Our target was an ATP-binding protein, or possibly one domain of it: MTKPAAPKRHLPTSPFKAPVAPAPKHFAVGDQVTHDMYGLGRVLGVEDGIAVLVDFGSSQMRILSPYSKMTKL

Our starting design was a minibinder of 80 residues: SNLSKRERRAVRKMKRIFAVLIAYLRRFLAEGRTISKASGQNYLDYIQELEQKYKNMPGAMKIIARGKREVLGLVALLLQ

Predicted complex (target, then binder):
């Protein structure tokens, strides 16, 4: 767990923004996904909390958590 | 609606899928990004897969047809 960056503030109501951990993206085998770099793919396997194996057609790629560049359809 | 429970679920699913996909592609366009020809074809193939899966559910097919038109337009712009 990285330490949260202190917000620089000046505003009296600045919430201490707990670093908004991105909502965890959860994938399951068979999910249709799209990746910002590799395009449309289908999930072949899941390493819980670590990585997702995705078939993008011409290649299979192991996509590491967090899945900021991948969107479930 | 007059759709069965199963058909209503399919309609909601197709609305969600196309809303997510269209928003995703619009974001790419707004960011000035492009997609490869292969990636563009994969979106079209996926829509064809959905059409085959839901061919007997007219409500879902209506959503797919509308979404397909939007996706085709976005893909064409992104290939440039």
């Amino acid at each position: 767990m990285t330490k949260p960056a202190a917000p620089k503030r000046h505003l009296p109501t600045s919430p201490f923004k707990a670093p908004v951990a991105p909502a965890p993206k959860h994938f399951a085998v068979g999910d249709q996904v799209t990746h910002d770099m590799y395009g449309l793919g289908r999930v072949l396997g899941v390493e819980d909390g670590i990585a997702v194996l995705v078939d993008f057609g011409s290649s299979q790629m192991r996509i590491l958590s967090p899945y900021s560049k991948m969107t479930k359809l | 609606s007059n759709l069965s429970k199963r058909e209503r679920r399919a309609v909601r699913k197709m609305k969600r899928i196309f809303a997510v996909l269209i928003a995703y592609l619009r974001r790419f366009l707004a960011e000035g990004r492009t997609i490869s020809k292969a990636s563009g074809q994969n979106y079209l193939d996926y829509i064809q897969e959905l059409e085959q899966k839901y061919k007997n559910m007219p409500g879902a097919m209506k959503i797919i047809a509308r979404g397909k038109r939007e996706v085709l337009g976005l893909v064409a712009l992104l290939l440039q």

Let's look first at the site. The target's strands supplied Q32, T34, G39, L40 and R42, and its loops supplied D36, M37, the stretch from F56 to S58, and L73. All the structures and binding outcomes here were computed by a model, and none was measured.

The binder approached with two helices. On the first, V20 and L21 rested against target L73, Y24 against target T34 and T71, and F28 against target D36. From the connecting loop, R33 formed a salt bridge with that same aspartate. On the second helix, N42, Y43 and Y46 gathered around target L40, while E49 paired with target R42.

## Mutant 1: Y24E

Predicted affinity for Y24E was greatly improved, and this mutant became the running best. The tyrosine had hydrogen-bonded to target D36 and to the backbone of target H35 and D36. Glutamate gave up those bonds and lay against target T34 and G39, and the whole binder shifted. Binder F28 moved from target D36 onto G39, while binder R27 and R33 found the backbone of target D36 and M37, respectively. The gain may have come from that new seating, which the bulky tyrosine had perhaps prevented.

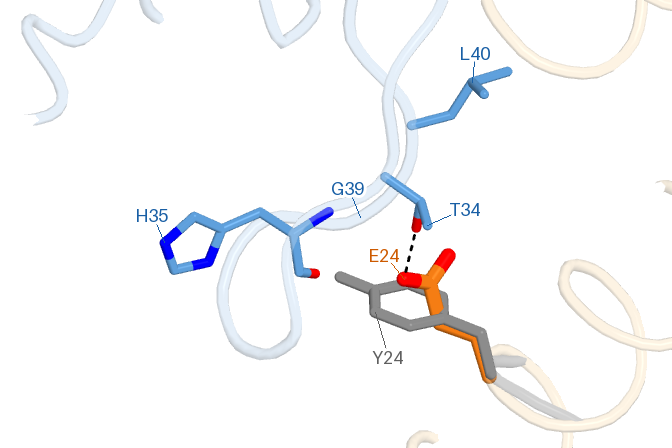
Binder substitution Y24E, with the old binder laid onto the new pose, the old side chain gray, the new one orange, and target T34, H35, G39 and L40 blue. Here and below, any dashes link polar atoms that lie close in one sampled model; the text goes by what most predictions agree on, which may be fewer bonds.

## Mutant 2: A38G

Bearing A38G, the binder was predicted to bind with about the same strength, and we kept alanine. Its methyl group, on the second helix, had touched target G57, whereas glycine only grazed that loop. Binder S39 lost a hydrogen bond to the target backbone and binder N42 gained one, so small changes may have cancelled.

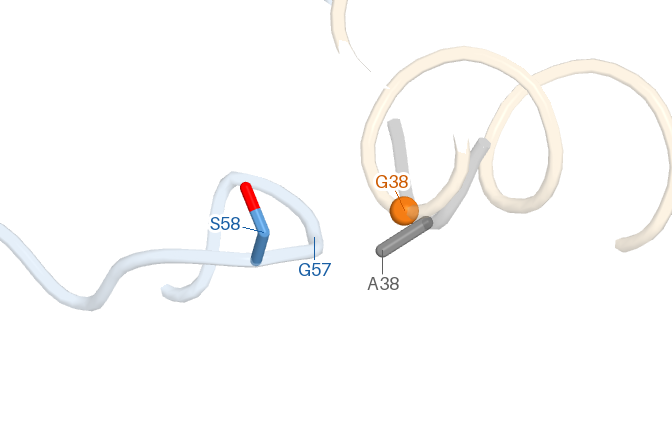
Binder substitution A38G beside target G57 and S58.

## Mutant 3: E24L

Relative to the running best, E24L was predicted to benefit binding, and it was carried forward. Leucine kept the contacts with target T34 and G39 and added target D36, while binder S39 gained hydrogen bonds to target S58. Notice that glutamate had placed a negative charge near an aspartate. A neutral, hydrophobic side chain probably covered this patch more comfortably.

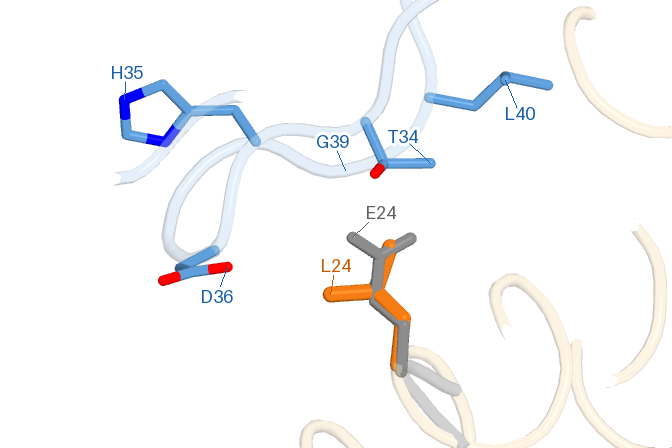
Binder substitution E24L with target T34, H35, D36, G39 and L40.

## Mutant 4: F28V

For F28V, the model expected binding to fall, so phenylalanine stayed. Its ring had lain over target G39, but valine made no lasting contact with the target, and binder L24 lost touch with target D36. Glycine leaves the backbone exposed for a flat ring to cover, and valine was presumably too short to reach it.

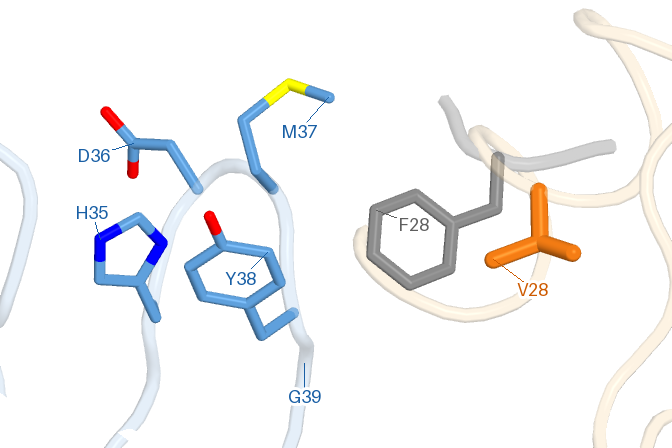
Binder substitution F28V facing target H35 through G39.

## Mutant 5: S39Q

S39Q was essentially binding-neutral in the prediction and was not retained. On the second helix, serine had hydrogen-bonded to the backbone of target F56 and S58 and to the S58 side chain. Glutamine merely brushed those residues and target Y38. Those bonds apparently added little net stability, as can happen when water offers equally good partners.

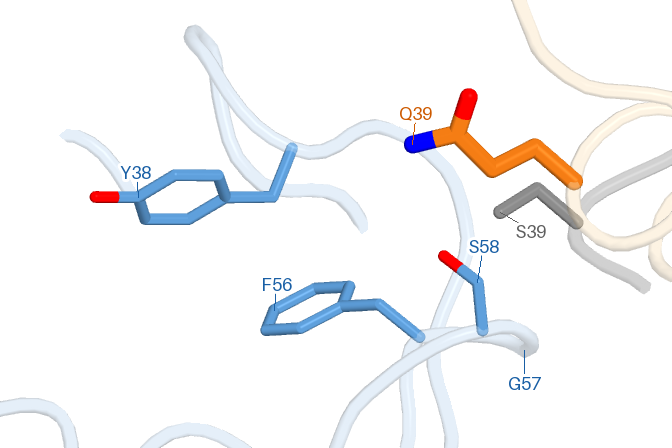
Binder substitution S39Q near target Y38, F56, G57 and S58.

## Mutant 6: F28I and Y43L

The variant with F28I and Y43L showed far poorer predicted binding and was set aside. Isoleucine lost the ring's contact with target G39. Leucine still touched target L40 but could not replace the tyrosine's hydrogen bond to its backbone. Both losses plausibly mattered, though we cannot divide the cost between them.

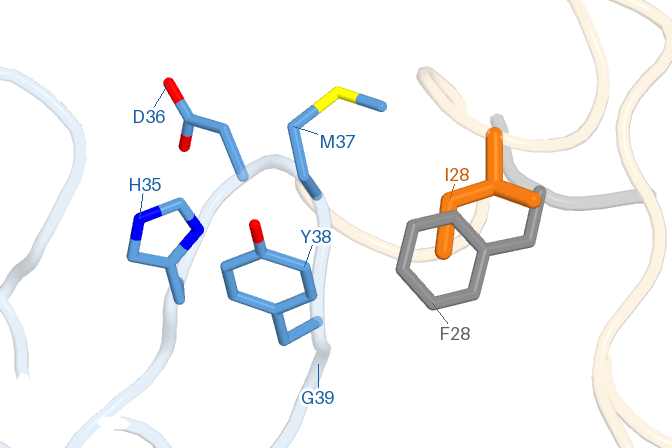
Binder substitution F28I facing target H35 through G39.

## Mutant 7: R33M and Y46F

Computed affinity for R33M with Y46F was about unaltered, and the running best stood. In the binder's loop, methionine lost the arginine's hydrogen bond to the backbone of target M37. On the second helix, phenylalanine met target Q32, L40 and L73 just as tyrosine had. This suggested that neither the arginine's bond nor this tyrosine's hydroxyl was essential.

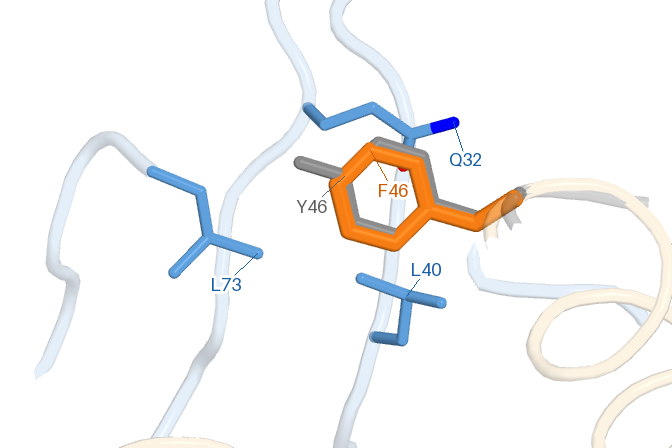
Binder substitution Y46F among target Q32, L40 and L73.

## Mutant 8: Y43M

Bearing Y43M, the binder was expected to bind less strongly, so tyrosine remained. Methionine preserved the packing against target L40 but lost the hydrogen bond to its backbone. Binder S39 and N42 also each lost a bond to the backbone of the target's F56 to S58 loop. With position 43 now changed alone, we can infer that hydrophobic contact was not enough to replace tyrosine there.

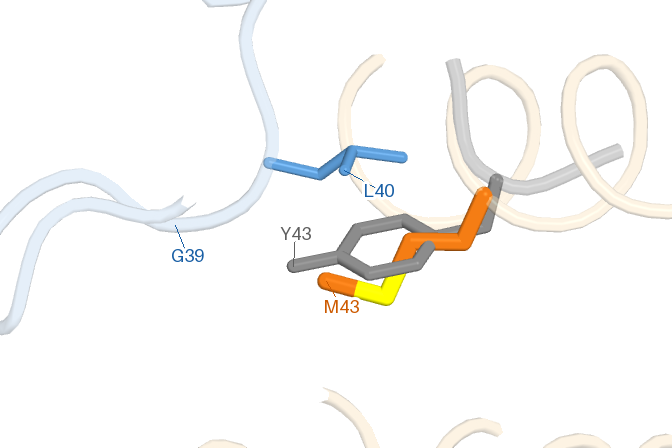
Binder substitution Y43M beside target G39 and L40.

## Mutant 9: S36N

Against the running best, S36N was modelled as roughly neutral and was not kept. This serine in the binder's loop had scarcely reached target S58, and the longer asparagine settled against it. A little extra contact at the edge of the site seemed to count for little.

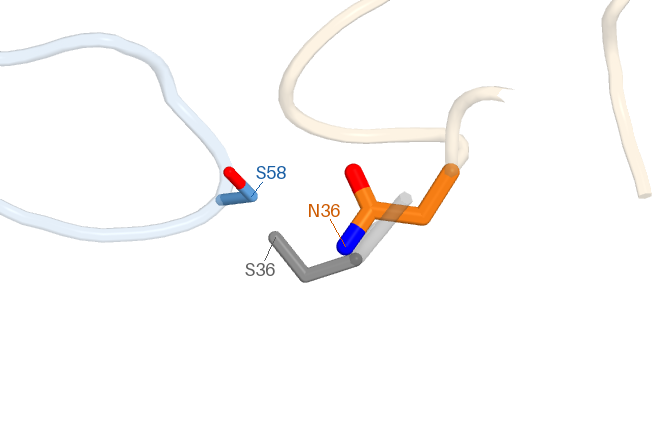
Binder substitution S36N next to target S58.

## Mutant 10: Y46S

For Y46S, the model expected binding to fall sharply, and the mutant was dropped. The tyrosine had spanned target Q32, L40 and L73, whereas serine offered only a hydrogen bond to Q32. On the binder's first helix, V20 and L24 lost contacts too. The new bond apparently could not compensate for a ring that may have helped seat both helices.

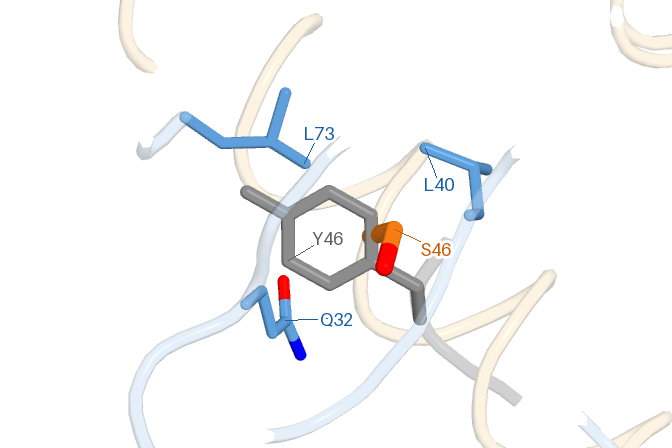
Binder substitution Y46S among target Q32, L40 and L73.

## Mutant 11: F28D and Y46F

F28D with Y46F was a large predicted loss for binding, and neither was kept. Binder F46 again preserved the ring's contacts, while D28 lost hold of target G39. Because Y46F had been tolerated alongside R33M, F28D was the likelier cause, although it was not tested alone. Aspartate is short, and its charge may have been unwelcome near target D36.

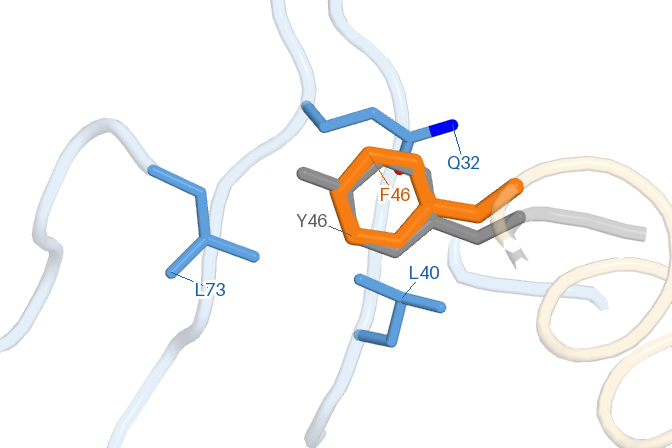
Binder substitution Y46F with target Q32, L40 and L73.

## Mutant 12: Y46H

The Y46H variant showed far poorer computed binding, leaving the running best in place. Histidine touched target Q32, L40 and L73, just as tyrosine had, and elsewhere a hydrogen bond to the target backbone was lost and another gained. The contacts therefore did not explain the drop. Perhaps a smaller, more polar ring was a poor partner for the two target leucines.

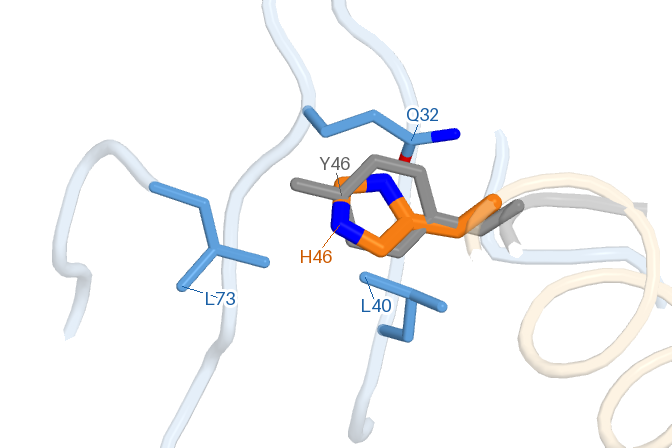
Binder substitution Y46H among target Q32, L40 and L73.

## Mutant 13: V20I and N42V

Predicted affinity for V20I with N42V was improved, and the pair entered the running best. Binder I20 kept the contact with target L73 but lost target T34. Binder V42 exchanged the asparagine's hydrogen bond to the backbone of target F56 for packing against target L40. Binder L21 also reached L40, and binder R16 bonded to the backbone of target K72. Better hydrophobic cover of the target leucines was a plausible reason, but neither substitution can take the credit alone.

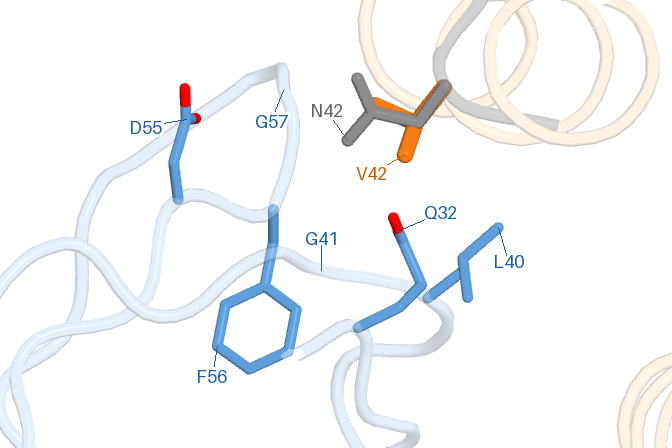
Binder substitution N42V with target Q32, L40, G41, D55, F56 and G57.

## Mutant 14: R33I and V42F

Bearing R33I and V42F, the binder had about the same predicted strength, and the pair was not adopted. Isoleucine lost the arginine's bond to target M37. Phenylalanine reached beyond target L40 to G41, D55, F56 and G57, while binder L21 slipped off L40. Either gains offset losses, or neither substitution mattered much.

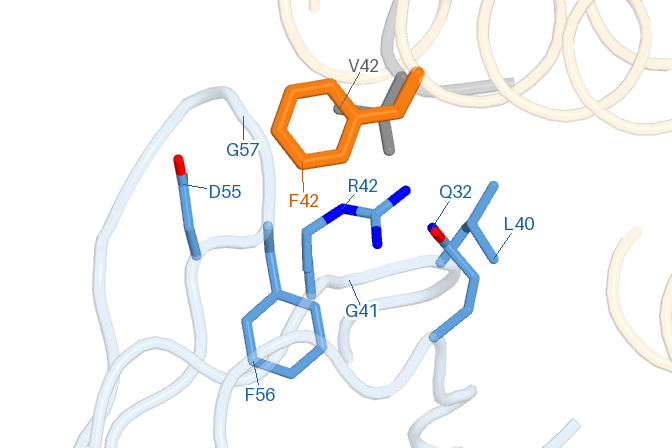
Binder substitution V42F with target Q32, L40 through R42, and D55 through G57.

## Mutant 15: L24I

Relative to the running best, L24I was predicted to be about neutral, so leucine stayed. Isoleucine kept target T34 but lost D36 and G39, while binder I20 picked up T34. The position seemed to accept either aliphatic shape.

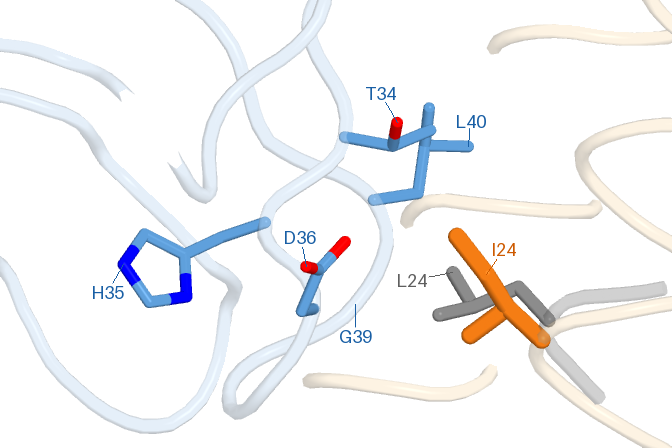
Binder substitution L24I with target T34, H35, D36, G39 and L40.

## Mutant 16: S39Q

For S39Q, now in a binder carrying I20 and V42, the model expected binding to hold, and we kept serine. Glutamine again gave up the hydrogen bonds to target F56 and S58 and only skimmed them. That supported our earlier reading that these bonds were dispensable.

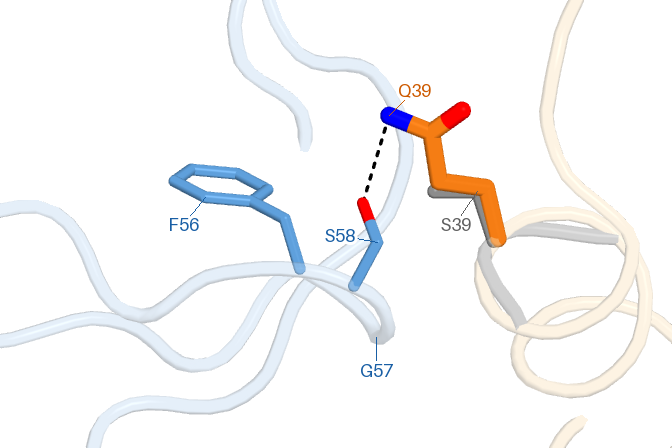
Binder substitution S39Q near target F56, G57 and S58.

## Mutant 17: S39L

S39L was a predicted loss for binding and was not carried forward. Leucine lost the same hydrogen bonds and made only glancing contact with target Y38, L40, F56 and S58, while binder L24 came off target T34. Since glutamine had shed those bonds without penalty, the trouble more likely lay in placing a branched, nonpolar side chain beside the loop's polar groups.

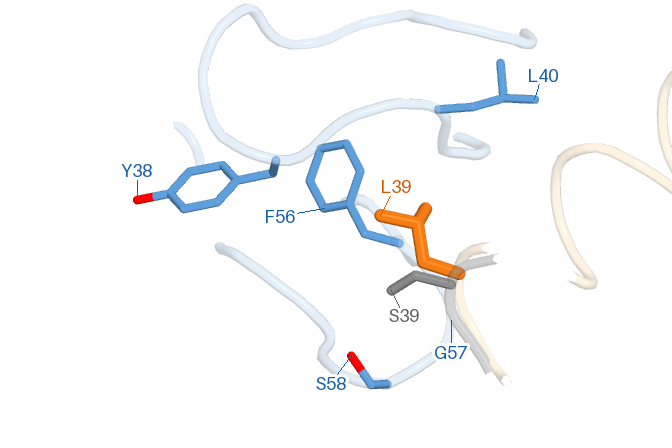
Binder substitution S39L near target Y38, L40, F56, G57 and S58.

## What the predictions favored

The best design overall was mutant 13, which differed from the start by V20I, Y24L and N42V: SNLSKRERRAVRKMKRIFAILIALLRRFLAEGRTISKASGQVYLDYIQELEQKYKNMPGAMKIIARGKREVLGLVALLLQ

It was predicted to bind far better than the starting design, and its interface was modelled with confidence.

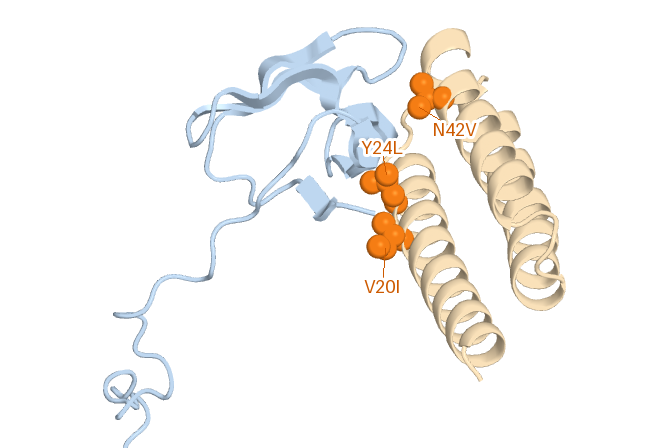
The final complex, with the target pale blue, the binder pale orange, and the side chains that differ from the start as orange spheres.

So what did this target want from a binder? The predictions favored three aromatic anchors: phenylalanine at binder position 28 over target G39, tyrosine at 43 bonding to the backbone of target L40, and tyrosine or probably phenylalanine at 46 across target Q32, L40 and L73. Around them, they favored aliphatic side chains, with leucine or isoleucine at binder position 24 against target T34, and the pairing of binder I20 and V42 against the target leucines. Binder position 39 did best with a polar residue, while 33, 36 and 38 tolerated the changes tried.

The predictions argued against tyrosine at binder position 24 and, less strongly, glutamate. They also disfavored giving up the ring at 28 or the tyrosine at 43, putting serine or histidine at 46, and putting leucine at 39. On the whole, they favored close nonpolar cover of target G39, L40 and L73, while several hydrogen bonds to the surrounding loops could be spared.